# Substitutions in a minibinder against a carboxymuconolactone decarboxylase-like protein

The target was a carboxymuconolactone decarboxylase-like domain-containing protein from Actinomycetota.

Target sequence: MHLRRPATPRVEPIPEVAAKARARMAESPANAVNVLATMAHNKVISRAVGRFAATVLTEGAVPARQRELVILRMGWNCQAVYEFGQHTLFGRDAGLEEAEIYLVTRPLGEGGWSDADRAVLQAADDLYTDDCLSDATWRDLGAHFSVPEVMEIIAAAGCYRVVSSLLNSCGVQLDEGVPGWPAPASAGGGR

Starting binder: NDSDDVSKEDREFGKRVYRMWKAEKESVEEDGESTGGPSLYVFEFLLEIMYFFLGLSEEELAQ

Here is the predicted structure of the unmutated complex.
Amino acid sequence: MHLRRPATPRVEPIPEVAAKARARMAESPANAVNVLATMAHNKVISRAVGRFAATVLTEGAVPARQRELVILRMGWNCQAVYEFGQHTLFGRDAGLEEAEIYLVTRPLGEGGWSDADRAVLQAADDLYTDDCLSDATWRDLGAHFSVPEVMEIIAAAGCYRVVSSLLNSCGVQLDEGVPGWPAPASAGGGR
Amino acid sequence: NDSDDVSKEDREFGKRVYRMWKAEKESVEEDGESTGGPSLYVFEFLLEIMYFFLGLSEEELAQ
Repeated sequence: MHLRRPATPRVEPIPEVAAKARARMAESPANAVNVLATMAHNKVISRAVGRFAATVLTEGAVPARQRELVILRMGWNCQAVYEFGQHTLFGRDAGLEEAEIYLVTRPLGEGGWSDADRAVLQAADDLYTDDCLSDATWRDLGAHFSVPEVMEIIAAAGCYRVVSSLLNSCGVQLDEGVPGWPAPASAGGGR
Repeated sequence: NDSDDVSKEDREFGKRVYRMWKAEKESVEEDGESTGGPSLYVFEFLLEIMYFFLGLSEEELAQ
């Protein structure tokens, strides 16, 4: 059972940082003003966390699909709507379908997940509940990923648990245009 | 000021991200196709990390 997340910022986005970020992002599809302006309250920690997240996103060998699946599942487990929403956008860029993004919020048996995808999603669950991959999850990941890639999956999950904790605790609100939690798909025209 | 505290490794990482962004932008503009790495959306997000948290200027990143 999760505590209710703050409905308003506990930590106010720094106005000057928000204004600069908004100006830079005005012609960009990206919108991350609230996290940037909130995390700027602690530059030392934000530099370290930002570098770790950037490494996870750019320097790994794990395909973007599985990287985004583990991050989305961890964001769901942590009930971090800001993280999930940003990674809904990243997941779309990685080729995840809307139905798949919804299914990340469901019991894993409800999806038609490949063995590789299911193992990655289960890894997020194991790490969230027990801080350790089960023997079964370790074996199932090893059928598809090298040890360095499995370590990358673990690190991505851990990175985004730290990120989720900061987002939730500081009350970081969704930026305009960034989606919230997915809704069940309906016939093609549904929302 | 903030860039004075940035390690050599972080500067080289930032430059690498900038070069990847530049290549992706040029590929999309020329061919309408991705280079196969992160999208422009992901790179725009990461460049903001470089500017705000690593303290690197665009001039430094472009070197």

All structures and binding outcomes here were predicted by computation, and none was measured experimentally.

## Trial 1: Arg16Asn

Should the binder carry Arg16Asn, the prediction ran, its affinity would hold about steady. Arg16, in the binder's first helix, formed a salt bridge with target Glu59 but sat near the like charge of target Arg51. Asparagine only grazed Glu59, so losing an attraction and a repulsion together may have evened out. The starting design stayed.

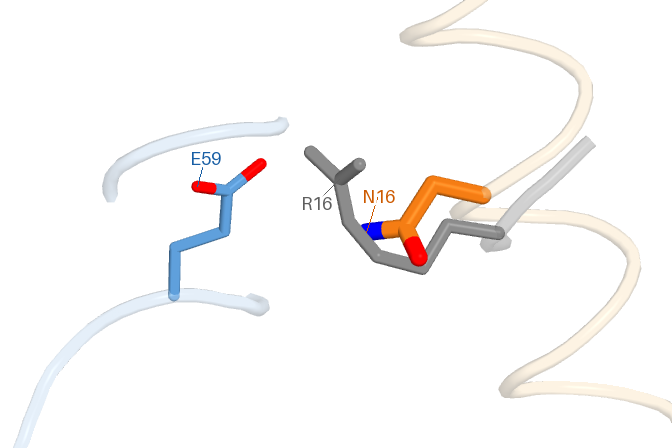
Arg16Asn beside target Glu59, with the old side chain in gray, the new one in orange and the target in blue. Here and below, any dashes link polar atoms that lie close in one sampled model; the discussion ignores those that don't recur across predictions.

## Trial 2: Phe13Tyr/Arg16Met/Glu44Leu/Phe53Ile

Basically, Phe13Tyr/Arg16Met/Glu44Leu/Phe53Ile moved predicted binding nowhere, and the set was dropped. In the first helix, Tyr13 traded contact with target Thr55 for a hydrogen bond to target Thr58, while Met16 made no lasting contact. In the second, Leu44 reached target Pro29, but Ile53 lost target Met39 and the backbone hydrogen bond to target Arg47. Gains and losses may have cancelled.

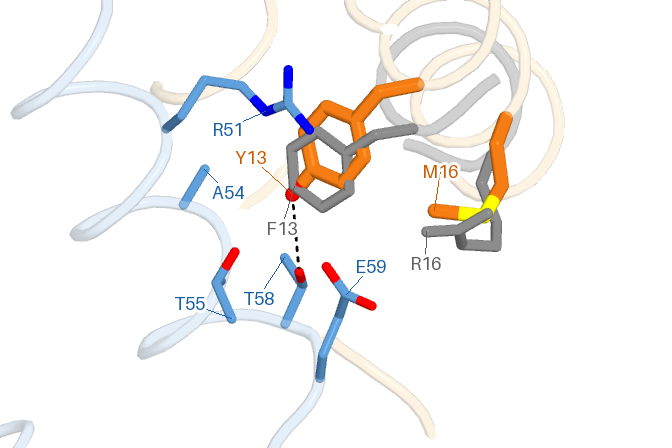
Phe13Tyr/Arg16Met with target Arg51, Ala54, Thr55, Thr58 and Glu59.

## Trial 3: Phe45Met

With Phe45Met, the binder's modelled hold on the target was essentially unchanged. From the second helix, methionine lay against target Ala32 and Phe90 as the ring had, and added target Ala30. A flexible hydrophobic chain apparently served as well as an aromatic one. Phe45 was retained.

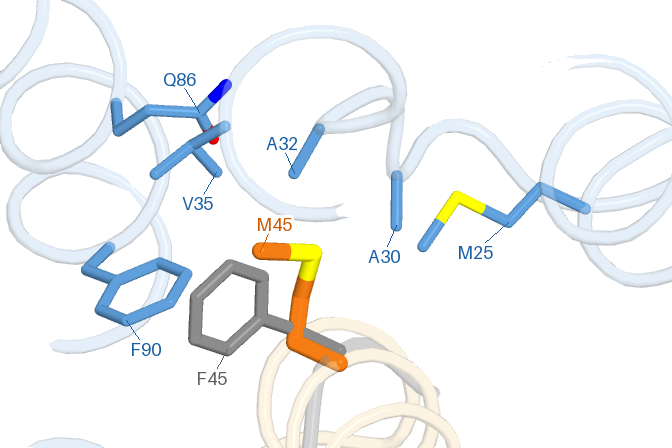
Phe45Met among target residues including Ala30, Ala32 and Phe90.

## Trial 4: Tyr41Arg

Tyr41Arg seemed to help predicted binding greatly and gave the best design so far. Early in the second helix, tyrosine had rested on target Pro29, Ala30, Leu89 and Phe90. Arginine kept all but Ala30, adding a salt bridge to target Asp93 and a hydrogen bond to the Pro29 backbone. Its long stem probably replaced the ring's packing while its charged tip satisfied polar partners. Nearby, binder Glu44 gained a hydrogen bond to target Ser28.

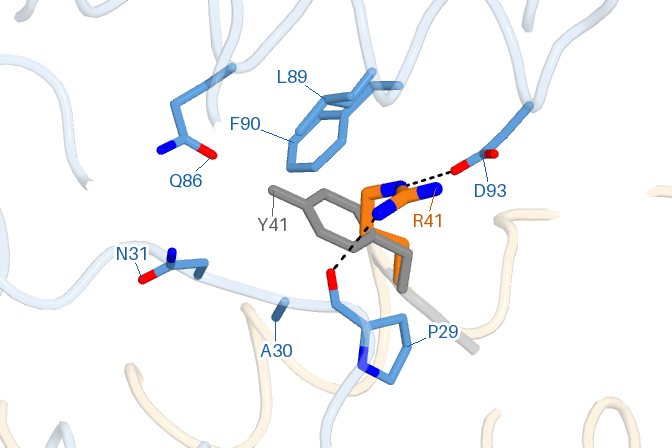
Tyr41Arg with target residues including Pro29, Leu89, Phe90 and Asp93.

## Trial 5: Asp2Trp

Should this new design also carry Asp2Trp, its affinity was expected to stay level. Asp2, in the binder's N-terminal loop, only brushed target Lys43 in this background, and tryptophan did no more at target Val44 and Arg47. The ring evidently found nowhere to settle and was not kept.

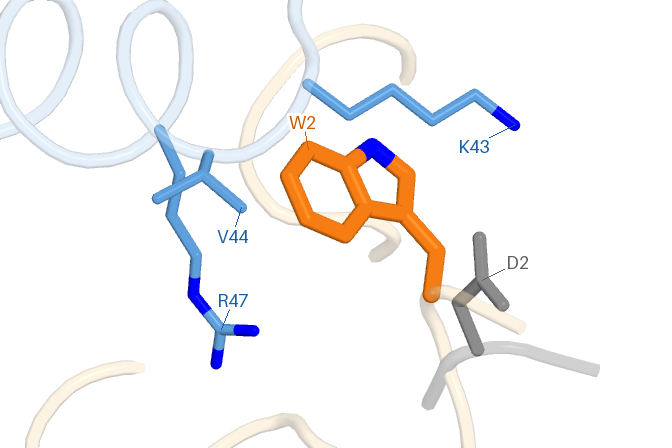
Asp2Trp near target Lys43, Val44 and Arg47.

## Trial 6: Asp2Trp/Phe13Trp/Phe53Gln/Leu54Gln

Asp2Trp/Phe13Trp/Phe53Gln/Leu54Gln pushed computed binding downward and was discarded. Trp2 had no stable partner, and Trp13 lost target Thr55 while hydrogen bonding to target Glu59. Gln53 gave up target Leu36 and Met39, and Gln54 exchanged packing against target Arg47 for a hydrogen bond to its backbone. I suspect the lost hydrophobic contact late in the second helix, though the combination left the cause open.

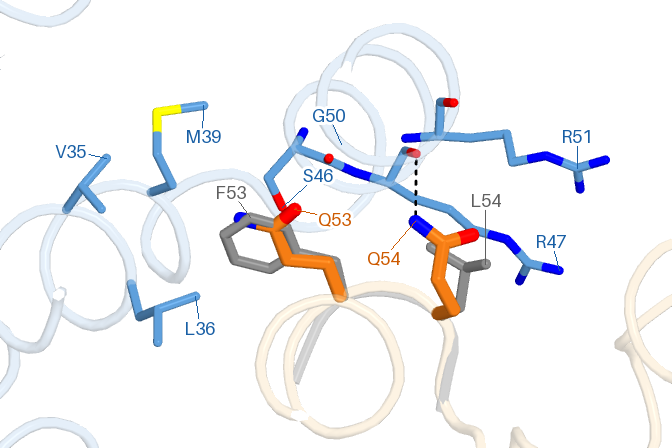
Phe53Gln/Leu54Gln with target residues including Leu36, Met39, Ser46 and Arg47.

## Trial 7: Tyr51Ala

With Tyr51Ala, the predicted hold loosened sharply. This second-helix tyrosine had lain along target Lys20 and Arg24 and hydrogen bonded to the lysine, whereas alanine scarcely reached Arg24. An aromatic ring suits the long stems of basic side chains, and new contacts from binder Phe52 and Phe53 to target Ala40 apparently could not compensate. Tyr51 stayed.

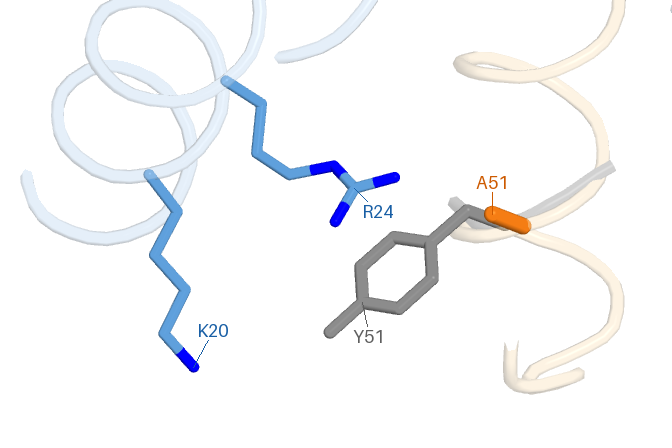
Tyr51Ala opposite target Lys20 and Arg24.

## Trial 8: Leu54Phe

Leu54Phe appeared to help modelled binding and joined Arg41 in the best design so far. Both side chains leaned on target Arg47, but that arginine now also hydrogen bonded to the binder's backbone at Asp2, Phe53 and Phe54, giving up its salt bridge with binder Asp10. The flat ring may have positioned Arg47 for those bonds.

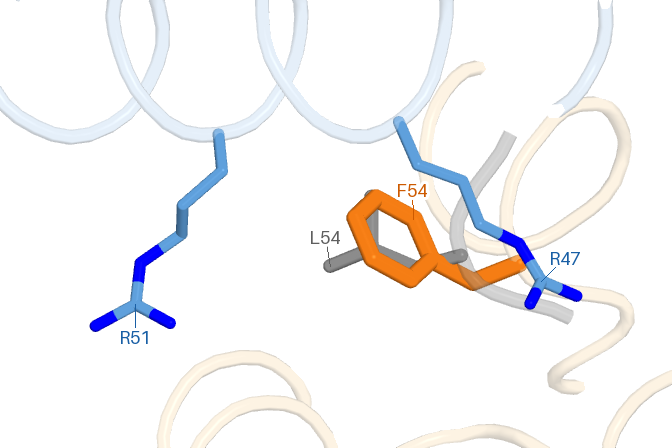
Leu54Phe beside target Arg47 and Arg51.

## Trial 9: Arg16Glu

Were the binder to carry Arg16Glu, its computed affinity would hardly move. Reversing the charge removed the bridge to target Glu59, and glutamate found no steady partner, not even target Arg51. The position again looked tolerant, and Arg16 remained.

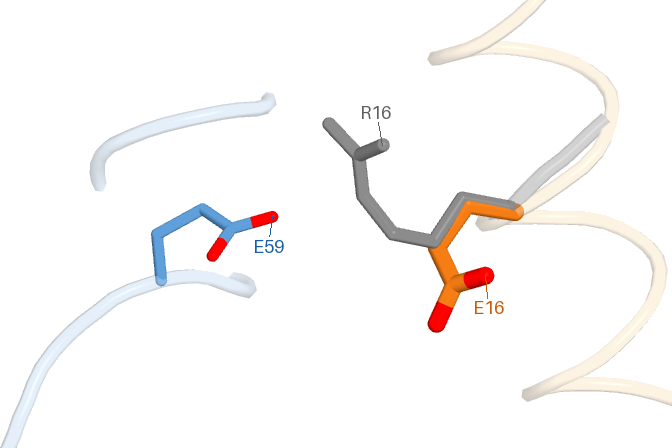
Arg16Glu near target Glu59.

## Trial 10: Pro38Val/Arg41Thr/Phe45Val/Phe52His

In short, Pro38Val/Arg41Thr/Phe45Val/Phe52His drove predicted binding down and was set aside. Val38, in the binder's connecting loop, still met target Thr58, and Val45 still met target Ala32 and Phe90. Thr41 hydrogen bonded to target Asp93 but lost the salt bridge, along with target Pro29 and Leu89. His52 kept target Val17 while losing target Lys20, Ala21, Arg24 and Leu36. Positions 41 and 52 were plausible causes, but neither was isolated here.

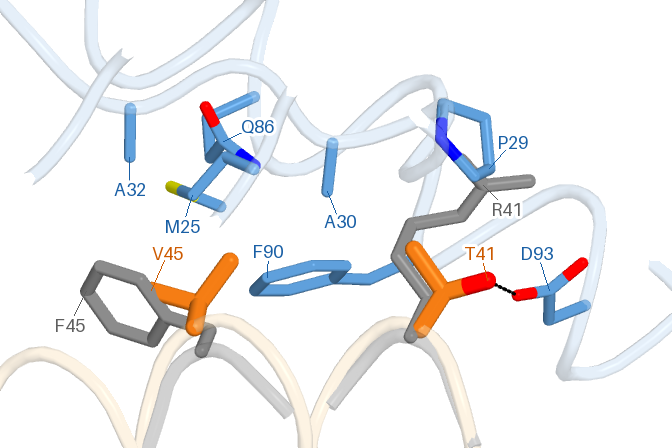
Arg41Thr/Phe45Val with target residues including Pro29, Ala32, Phe90 and Asp93.

## Trial 11: Val42Tyr

With Val42Tyr, the modelled grip weakened, so valine stayed. Tyrosine preserved this second-helix position's contacts with target Leu57 and Phe90 and added a hydrogen bond to target Glu68. The contacts did not explain the decline, though the larger ring may have been awkward to accommodate.

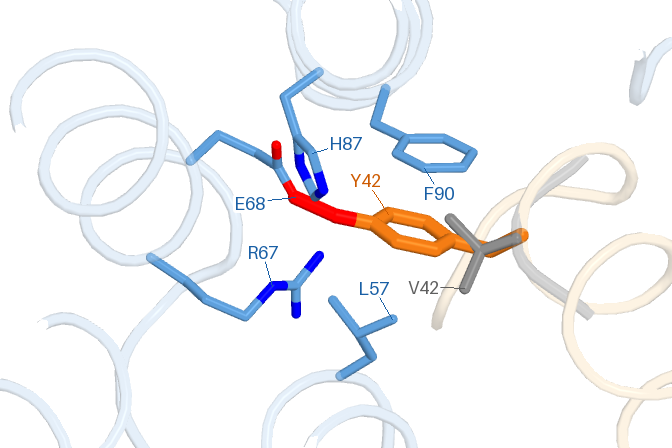
Val42Tyr among target Leu57, Arg67, Glu68, His87 and Phe90.

## Trial 12: Phe43Val

Phe43Val seemed not to matter for predicted binding and was not adopted. Phenylalanine had only skimmed target Thr58 from the second helix, and valine made no persistent contact, so there was presumably little to lose.

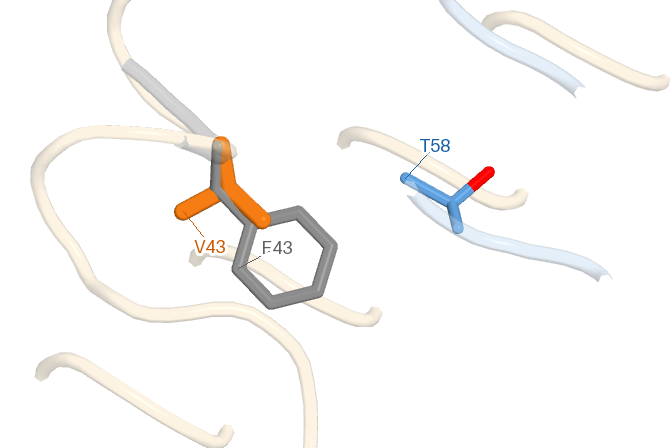
Phe43Val near target Thr58.

## Trial 13: Arg41Ile

Should the binder carry Arg41Ile, its affinity was predicted to fall. Isoleucine touched the same target residues as arginine, but could form neither the salt bridge to target Asp93 nor the hydrogen bond to the backbone of target Pro29. Binder Glu44 also lost target Ser28 and Pro29. Together with the tyrosine result, this suggested that arginine's advantage lay in its polar tip. Arg41 was kept.

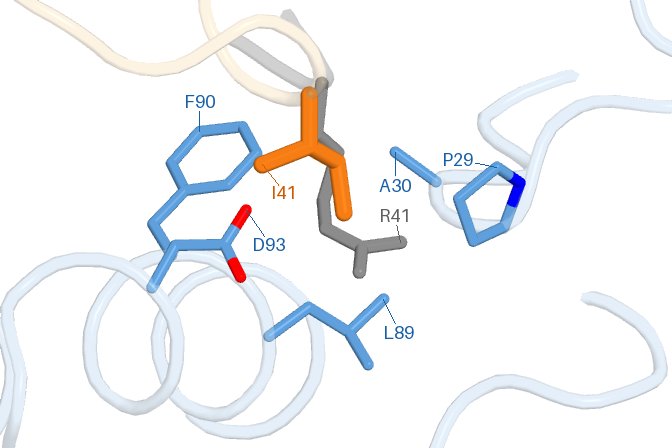
Arg41Ile with target Pro29, Ala30, Leu89, Phe90 and Asp93.

## Trial 14: Phe43Leu/Leu46Ala/Phe52Ile/Phe53Leu

Phe43Leu/Leu46Ala/Phe52Ile/Phe53Leu pushed computed binding upward, giving the best design so far. Each substitution shrank a second-helix side chain while keeping it nonpolar. Leu43 and Ala46 made only glancing contact, Ile52 held target Lys20, Ala21 and Leu36, and Leu53 met target Leu36, Ala40 and Ser46. Binder Phe45 gained target Leu57, and binder Ile49 gained target Gly50. The slimmer helix may have seated better, but no single substitution could be credited.

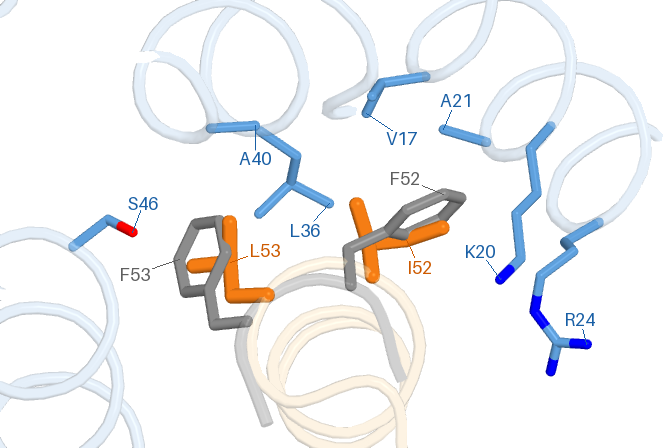
Phe52Ile/Phe53Leu with target residues including Lys20, Ala21, Leu36, Ala40 and Ser46.

## Trial 15: Glu9Asp/Glu26Lys/Asp31Glu/Leu53Phe

With Glu9Asp/Glu26Lys/Asp31Glu/Leu53Phe, the expected hold was much the same, and the set was not carried forward. In the first helix, Asp9 preserved the salt bridge to target Arg51, while positions 26 and 31 stayed off the interface. Phe53 exchanged target Ala40 for target Met39, Arg47 and Gly50, and binder Ile52 shifted from target Lys20 and Ala21 to Val17. Either hydrophobic residue seemed acceptable at 53.

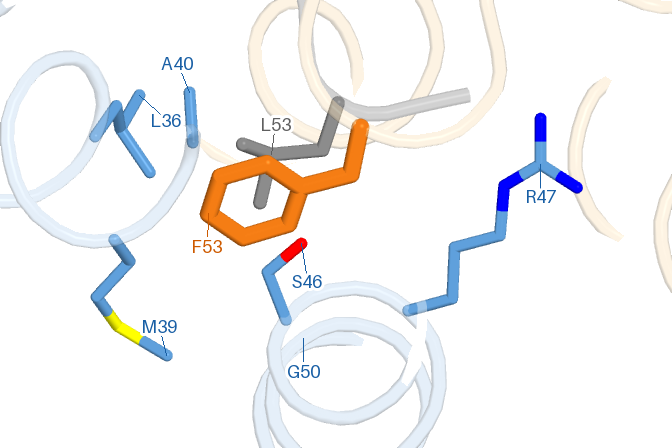
Leu53Phe among target Leu36, Met39, Ala40, Ser46, Arg47 and Gly50.

## Trial 16: Phe54Glu

Phe54Glu appeared to hurt predicted binding and was rejected. Glutamate formed a salt bridge with target Arg47, but that arginine lost its hydrogen bond to the backbone at binder position 54 and its bridge to binder Asp5. Binder Leu53 also lost target Leu36. The new charge pair probably just displaced another, at the cost of the ring.

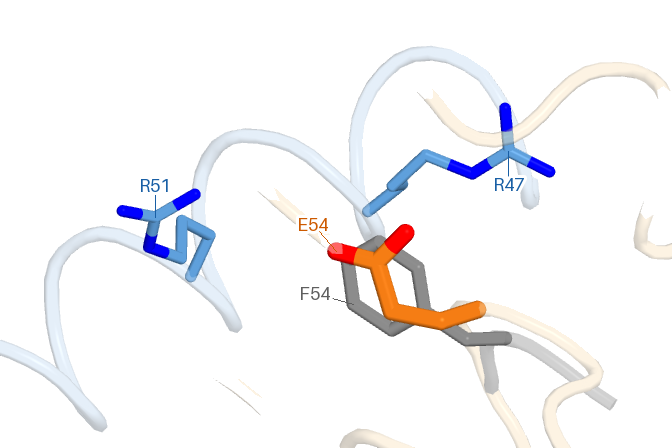
Phe54Glu beside target Arg47 and Arg51.

## The overall best design and what the target wants

The best design came from trial 14 and carried Tyr41Arg/Phe43Leu/Leu46Ala/Phe52Ile/Phe53Leu/Leu54Phe. Its predicted binding was far better than the starting binder's, and its interface was modelled with confidence.

Final binder: NDSDDVSKEDREFGKRVYRMWKAEKESVEEDGESTGGPSLRVLEFALEIMYILFGLSEEELAQ

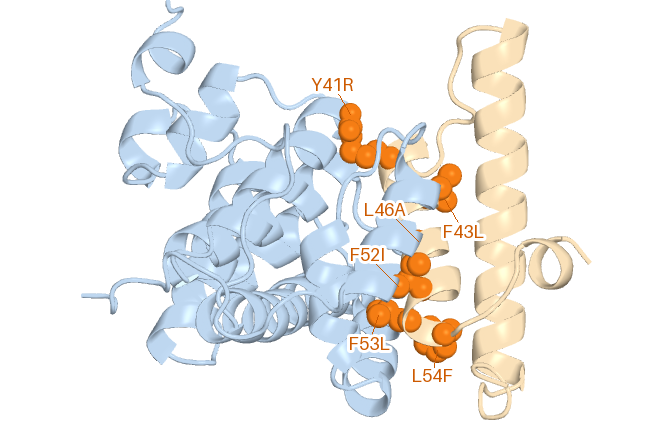
The whole final complex, with the target in pale blue, the binder in pale orange and side chains that differ from the start as orange spheres.

The predictions favored an interface carried mainly by the binder's second helix. They preferred arginine at 41 to link target Asp93 and the Pro29 backbone, tyrosine at 51 beside target Lys20 and Arg24, and phenylalanine at 54 against target Arg47. Between these they favored nonpolar side chains: compact valine at 42, phenylalanine or methionine at 45 against target Phe90, and the smaller residues at 43, 46, 52 and 53 taken as a set. Binder positions 2 and 16 tolerated the single substitutions tried.

The predictions argued against removing the charged tip at 41, truncating 51, putting tyrosine at 42 or placing an acid at 54. Less certainly, since those substitutions came in groups, they disfavored polar residues at 52 and 53, where the binder faced target Leu36.